Nanobody mutations against an FHA domain-containing protein

The target is an FHA domain-containing protein from the Parcubacteria group, and the sequence may represent one domain of it.

Target sequence: MEDTRMGPHSADDTVINKCQAYFQLLIFTFGHKEHIANLKTGNNIIGRTDESDIIIRDCQVSKRHCTIQISPCGAFLSDDGSTNGTFVSCEKVGNSPRKLENGDTIHIGQSLLQFITNV

Starting nanobody, numbered sequentially along the chain: DVQLVESGGGLVQPGGSLRLSCAASGRLFRLVAIGWFRQAPGKEREFVVAINAADKTKDAVSLEGRFTISRDNAKNTVYLQINSLRPEDTAVYYCASSFSPDLAGYSREDRYNYWGQGTLVTVSS

The predicted pose of the binder on its target:
Amino acid sequence: MEDTRMGPHSADDTVINKCQAYFQLLIFTFGHKEHIANLKTGNNIIGRTDESDIIIRDCQVSKRHCTIQISPCGAFLSDDGSTNGTFVSCEKVGNSPRKLENGDTIHIGQSLLQFITNV
Amino acid sequence: DVQLVESGGGLVQPGGSLRLSCAASGRLFRLVAIGWFRQAPGKEREFVVAINAADKTKDAVSLEGRFTISRDNAKNTVYLQINSLRPEDTAVYYCASSFSPDLAGYSREDRYNYWGQGTLVTVSS
């Protein structure tokens, strides 16, 4: 028997918990209003062009700059061969993915991306 | 969005000391680097010293350690202490902020996003 006992979206009740995990970037780019981008499970490509999942309007950001991968093991940031580098807490991300923690600040180009999560 | 206001400039005698302040507005202060530049009459603007969000500093080698930078996060202010003042230190001093954490780039003006209006330091001969 399917469990439909809660709310107007009964078909989704078993997959929607009241305290769901979320993963967000609070984005600050010189010359632009700050905004929030939501991160999806799997790969989130960050870059300057429309090919990216998260578009940063910053000419010092590469077309495909870096990727945040969200999985049950956590959130991992990789540099995708960027021209100007990817930094967390003023340390350059090297050849290995960097695990992100709530409140970490990612620096790319002239933009700041603050990683925010409730887990 | 960071707004920067310099203060503390004025007329001083050679050998004296002066402390300049760079007051920042906005919630991003703790996340940015702050650099000091100066421009003497008729000269190009030049790098003096910078401090990043992790409190790491970079100095212009030619200034021989006479310039010390510090950060007070409670007051959203960066200070520039200038010691053993010389007539050639006469200049307009500017603070600027950068989102880049990379110390190697801080001597470059194109790494800074927001600039203050400047404060004049005059060292009388």

No experimental measurements are used here; all structures and binding effects are computational predictions.

The first step mutates the nanobody's Phe99 to Trp and Tyr114 to Ser, both in CDR3, and the result is a poorer predicted binder. In the starting design, Phe99 lies against target Phe28, Gln110, Ser111 and Leu112 and makes a backbone hydrogen bond with target His107, while Tyr114 rests on target Phe30. The variant has no reliable placement on the target. Tryptophan may crowd the site, and serine gives up an aromatic contact, but either could be responsible. The starting design remains the parent.

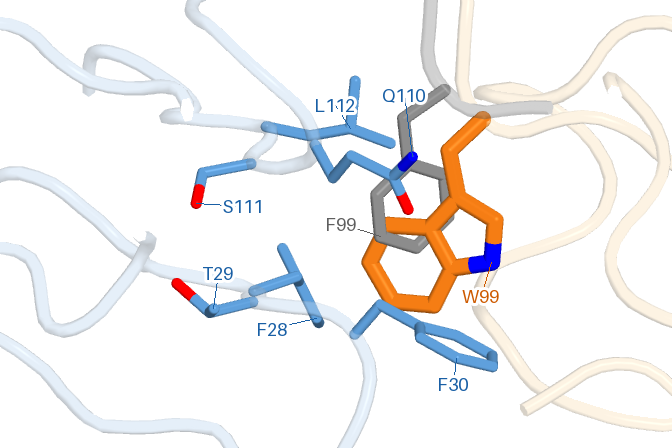
Phe99 to Trp near target Phe28, Phe30, Gln110 and Leu112, with the old side chain in gray, the new one in orange and target residues in blue. Each close-up shows one of several predicted models, with close polar atoms joined by dashes; a bond that most other predictions lack is treated as absent in the text.

Mutating Leu28 to Ile and Leu31 to Ile in CDR1 is predicted to impair binding. The parent's Leu28 packs against target Phe28, and its Leu31 grazes target Thr105 and Leu112. After the swap, the model cannot settle on a binding arrangement. Isoleucine is as hydrophobic as leucine but branches closer to the backbone, so shape may matter at one or both positions. Neither mutation is kept.

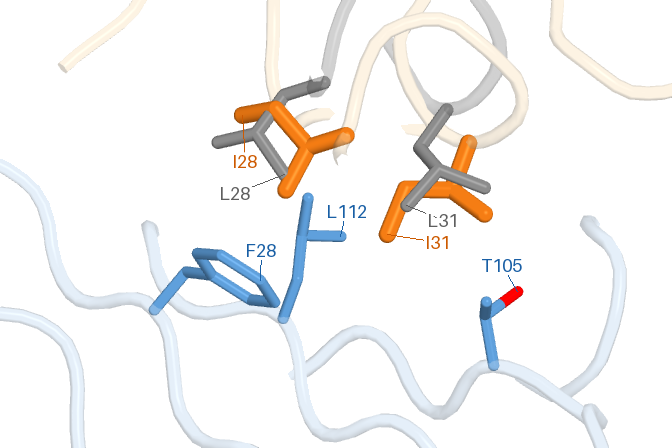
Leu28 to Ile and Leu31 to Ile beside target Phe28, Thr105 and Leu112.

With Leu31 to Phe and Val32 to Ile, again in CDR1, the nanobody is more likely to bind, by the model. Where leucine only brushed target Thr105 and Leu112, Phe31 packs against these strand residues, and it adds a backbone hydrogen bond with target His107. Position 32 makes no lasting contact as either valine or isoleucine. A larger ring filling a loosely covered patch is a plausible explanation, although the mutations are not tested separately. Both enter the new parent.

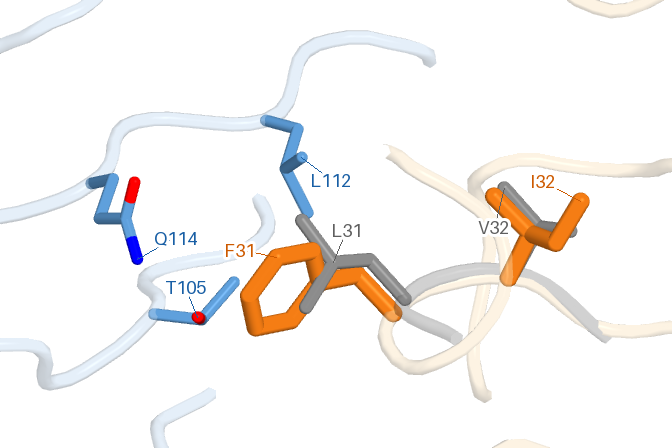
Leu31 to Phe and Val32 to Ile, shown with target Thr105, Leu112 and Gln114.

The next step changes CDR3 Gly105 to Leu and Tyr106 to Phe, giving a better predicted binder. Neither position stays in touch with the target before or after, so direct contacts do not explain the gain. Replacing glycine restricts the backbone and might steady the loop, while removing the tyrosine hydroxyl might alter packing within the nanobody. Both mutations are carried forward.

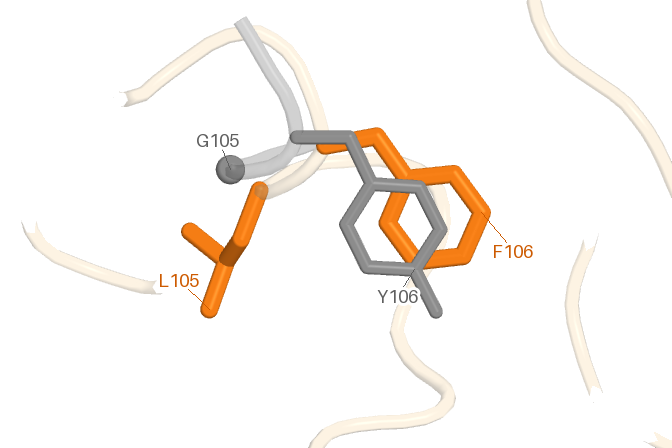
Gly105 to Leu and Tyr106 to Phe, with no target residue near enough to draw.

Arg27 to Ile in CDR1, together with Asp102 to Tyr in CDR3, is predicted to impair binding severely. The parent's Arg27 forms a salt bridge with target Glu34, and its Asp102 sits against target Phe87. No dependable pose emerges for the variant. Isoleucine cannot pair with a carboxylate, and tyrosine puts a bulky ring where a short acid used to be, so each offers a possible cause. The parent stands.

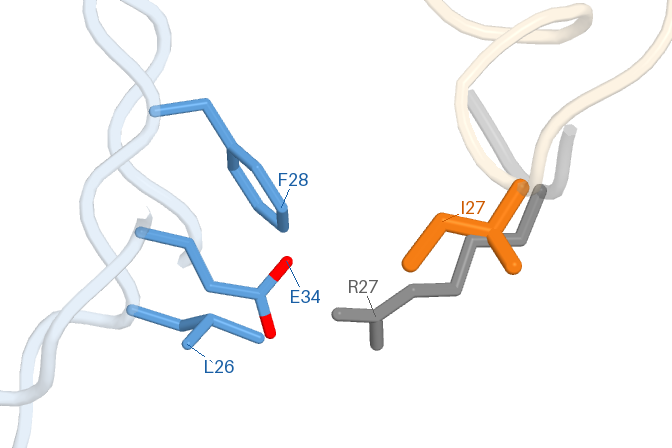
Arg27 to Ile near target Leu26, Phe28 and Glu34, with the variant laid onto the parent's pose.

Returning Phe31 to Leu while mutating CDR2 Ala53 to Ser makes the design less likely to bind, by the model. Leu31 still packs against target Thr105 and Leu112, and Ser53 skims target Cys90 just as alanine did. The nanobody's Phe99 even picks up a contact with target Phe30, so the contacts give no clear account of the decline. It does agree with the earlier suggestion that a ring covers the patch at position 31 better than leucine, though serine's share is unknown. The variant is dropped.

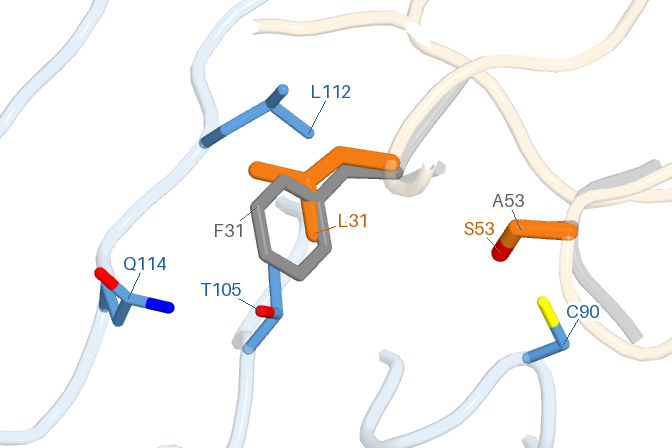
Phe31 to Leu and Ala53 to Ser, with target Cys90, Thr105, Leu112 and Gln114.

A step combining Phe31 to Ile, Asp102 to Asn and CDR3 Asn113 to Gln yields a much poorer predicted binder. All these positions touch the target in the parent: Phe31 at target Thr105 and Leu112, Asp102 at target Phe87, and Asn113 at target Phe30, with a hydrogen bond to target Gln110. The variant's position on the target is left uncertain. Losing a ring, neutralizing a charge and lengthening an amide at once leaves the cause open, and none of these changes is retained.

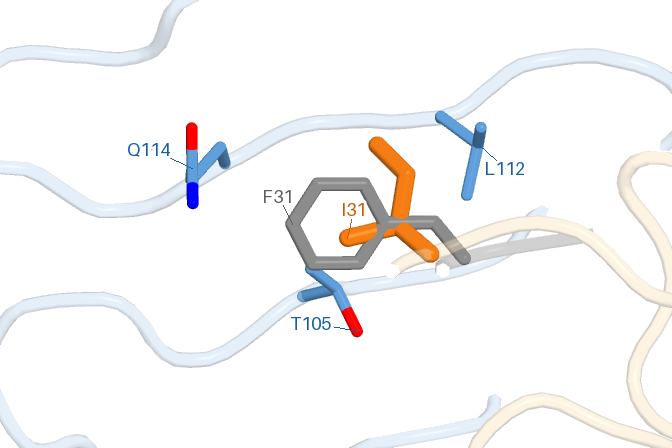
Phe31 to Ile next to target Thr105, Leu112 and Gln114.

Changing Arg27 to Ser and CDR3 Ser100 to Tyr is predicted to impair binding. Ser27 loses the salt bridge to target Glu34 and finds no steady replacement. Tyr100 reaches target Asn84 and Gly109, whereas serine had no lasting contact, and the nanobody's Arg111 gains a backbone hydrogen bond with target Gln110. The new contacts may fail to repay the lost charge pair, or the tyrosine may carry a cost of its own. The parent is unchanged.

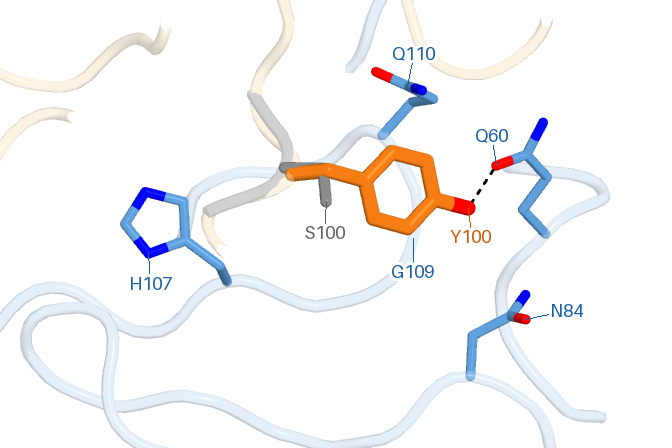
Ser100 to Tyr among target Gln60, Asn84, His107, Gly109 and Gln110.

Ser100 to Tyr, now paired with Arg111 to Tyr in CDR3, gives a poorer predicted binder. Tyr100 leans on target Gly109, and position 111 trades a glancing contact with target Gln60 for an equally light one with target Gln110. Arg27 is intact this time, so the shared tyrosine at position 100 comes under suspicion: a large ring may suit these polar target loops poorly. It is never tested alone, however. Both mutations are discarded.

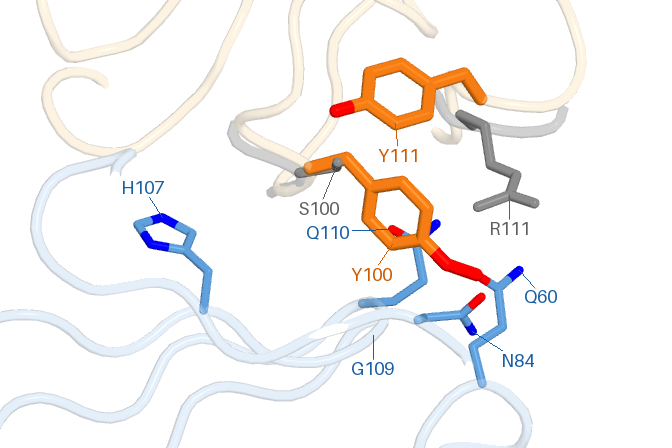
Ser100 to Tyr and Arg111 to Tyr, with target Gln60, Asn84, His107, Gly109 and Gln110.

After Asp102 to Glu and Asn113 to Asp, the nanobody is far less likely to bind, by the model. Glu102 still lies against target Phe87. Asp113 keeps both the contact with target Phe30 and the hydrogen bond to target Gln110, and now packs against that glutamine too. The contacts therefore do not account for so large a drop. A longer acid at 102 or a new charge beside a target phenylalanine could be unfavorable. The parent stays.

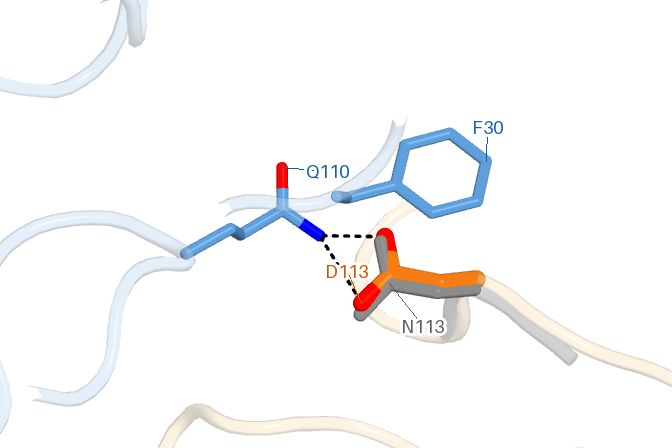
Asn113 to Asp beside target Phe30 and Gln110.

Phe31 to Ile with Asn113 to Gln, leaving Asp102 in place, is predicted to impair binding substantially. Ile31 touches target Thr105 but no longer reaches target Leu112, and Gln113 keeps target Phe30 while losing the hydrogen bond to target Gln110. The pair thus does badly even without the Asp102 to Asn mutation that accompanied it earlier. Reduced hydrophobic cover at position 31 would fit the other results there, but the glutamine may contribute. Neither is carried forward.

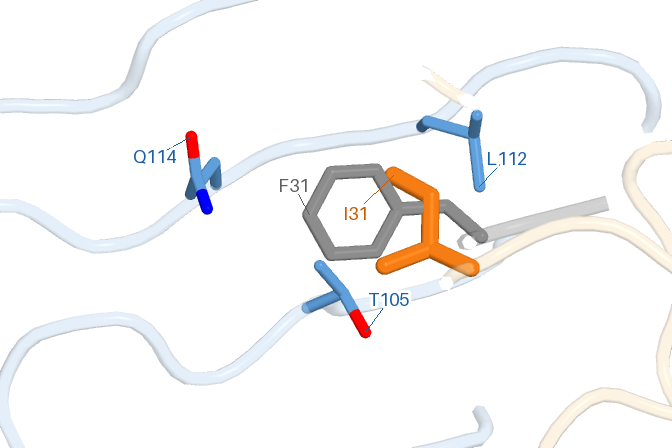
Phe31 to Ile, shown against target Thr105, Leu112 and Gln114.

The next step brings together Ala53 to Ser in CDR2 with Ser98 to Ile and Ala104 to Ser in CDR3, and it is predicted to improve binding. Position 53 still only grazes target Cys90, and positions 98 and 104 have no steady contact before or after. The differences appear elsewhere: the nanobody's Leu28 gains packing against target Leu112, while its Asn113 loses the hydrogen bond to target Gln110. A small adjustment of the loops may be responsible, though no single mutation can take the credit. Ser53 is evidently tolerated here, which points more toward Leu31 in the earlier step that paired them. All three mutations join the parent.

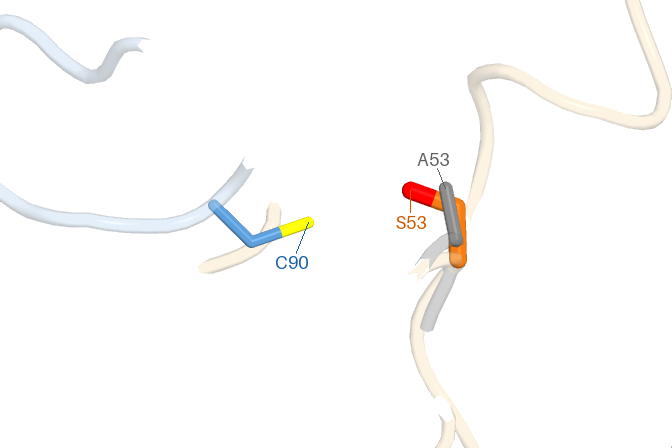
Ala53 to Ser near target Cys90.

With CDR2 Asp55 to Gly and CDR3 Leu103 to Pro, the design is about as likely to bind as the parent, by the model. Neither position holds a contact with the target in either form. Glycine loosens a backbone and proline constrains it, so these sites may be tolerant, or the effects may cancel. The parent is retained.

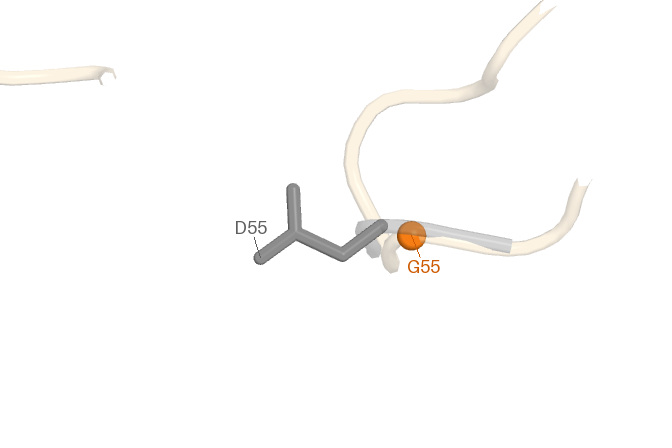
Asp55 to Gly, with no target residue close enough to show.

Mutating Phe99 to Trp and Asn113 to Gln produces a poorer predicted binder. The parent's Phe99 packs against target Gln110, Ser111 and Leu112. Trp99 gives up target Ser111 and spreads onto target Phe28, Thr29 and Phe30, while Gln113 keeps target Phe30 and restores a hydrogen bond to target Gln110. These added contacts do not explain the decline. Both substitutions have also appeared in earlier unfavorable steps, and the larger side chains may fit less comfortably despite reaching farther. They are not kept.

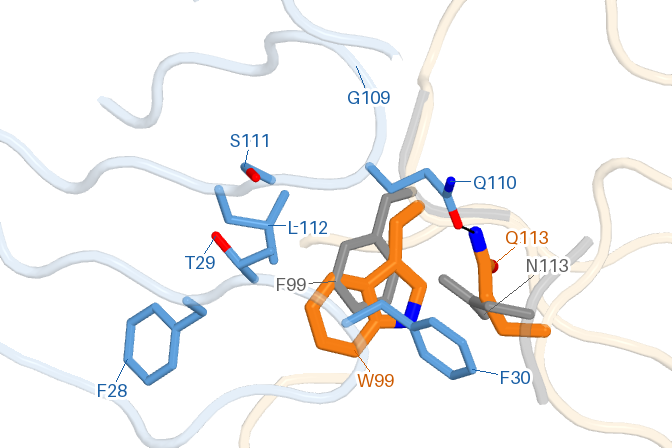
Phe99 to Trp and Asn113 to Gln near target Phe28, Phe30, Gln110 and Leu112.

CDR2 Asn52 to His combined with Asp102 to Gln leaves the nanobody much less likely to bind, by the model. In the parent, Asn52 lightly touches target Cys90 and Asp102 rests against target Phe87. The model finds no convincing placement for the variant. Tyrosine, asparagine, glutamate and glutamine at 102 have now each accompanied a large drop, suggesting that aspartate's short reach and charge both matter, perhaps for the shape of CDR3. Each came with other mutations, so this remains an inference. The parent is unchanged.

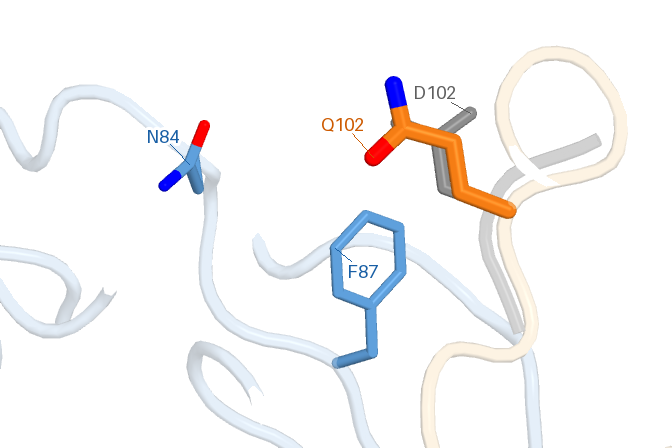
Asp102 to Gln beside target Asn84 and Phe87.

Leu28 to Met with CDR3 Pro101 to Asn gives a far poorer predicted binder. The parent's Leu28 packs against target Phe28 and Leu112, and its Pro101 nestles against target Phe87, Cys90 and His107. The variant has no well-defined pose. Asparagine replaces a rigid, nonpolar ring with a flexible, polar residue, which could disturb both packing and loop shape, although methionine may also fit less well than leucine. Both mutations are rejected.

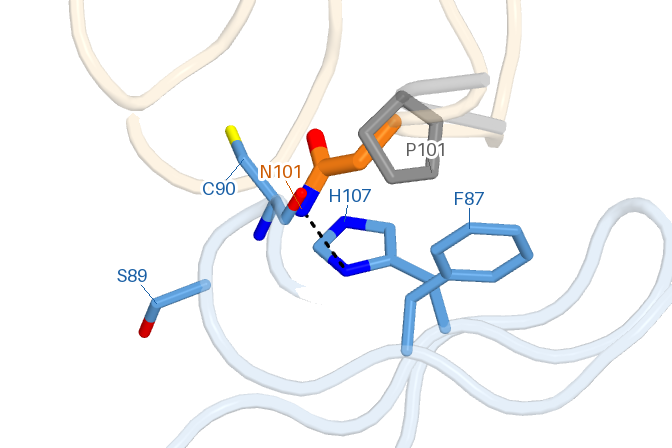
Pro101 to Asn among target Phe87, Ser89, Cys90 and His107.

The best design overall carries Leu31 to Phe, Val32 to Ile, Ala53 to Ser, Ser98 to Ile, Ala104 to Ser, Gly105 to Leu and Tyr106 to Phe. It is a much better predicted binder than the starting nanobody, and its modelled interface is of moderate confidence.

Final sequence: DVQLVESGGGLVQPGGSLRLSCAASGRLFRFIAIGWFRQAPGKEREFVVAINSADKTKDAVSLEGRFTISRDNAKNTVYLQINSLRPEDTAVYYCASIFSPDLSLFSREDRYNYWGQGTLVTVSS

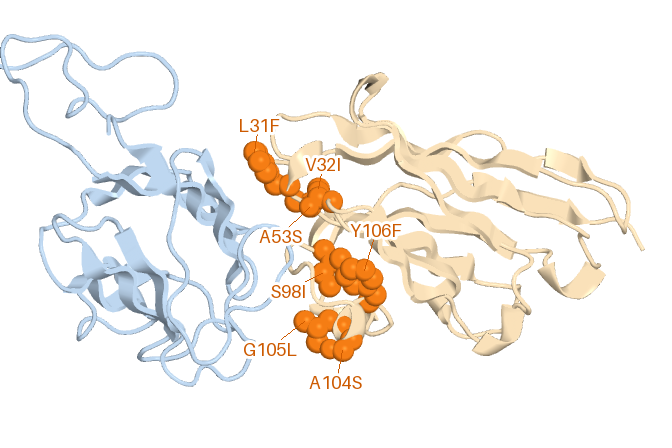
The whole final complex, with the target in pale blue, the nanobody in pale orange and side chains that differ from the start as orange spheres.

The predictions favor a binder that covers the target's exposed hydrophobic side chains with well-matched shapes. In CDR1, that means Leu28 against target Phe28 and Leu112, and phenylalanine at 31 against target Thr105, with a backbone hydrogen bond to target His107. Arg27 supplies a positive charge for target Glu34 and also packs against target Phe28. In CDR2, the small Ala54 meets target Cys90. In CDR3, the model favors Phe99 against target Gln110, Ser111 and Leu112, the rigid Pro101 against target Phe87, Cys90 and His107, and the short, acidic Asp102 beside target Phe87. The neutral Asn113 and aromatic Tyr114 cover target Phe30.

Because every step changes several residues, these preferences are provisional. The predictions argue against replacing Arg27, Leu28, Pro101, Asp102 or Asn113, against leucine or isoleucine at 31, and against larger rings at 99 and 100. Extra contacts alone do not make a better predicted binder. The favored designs keep the main contact residues, enlarge the hydrophobic side chain at 31, and vary nearby loop positions that touch the target little or not at all.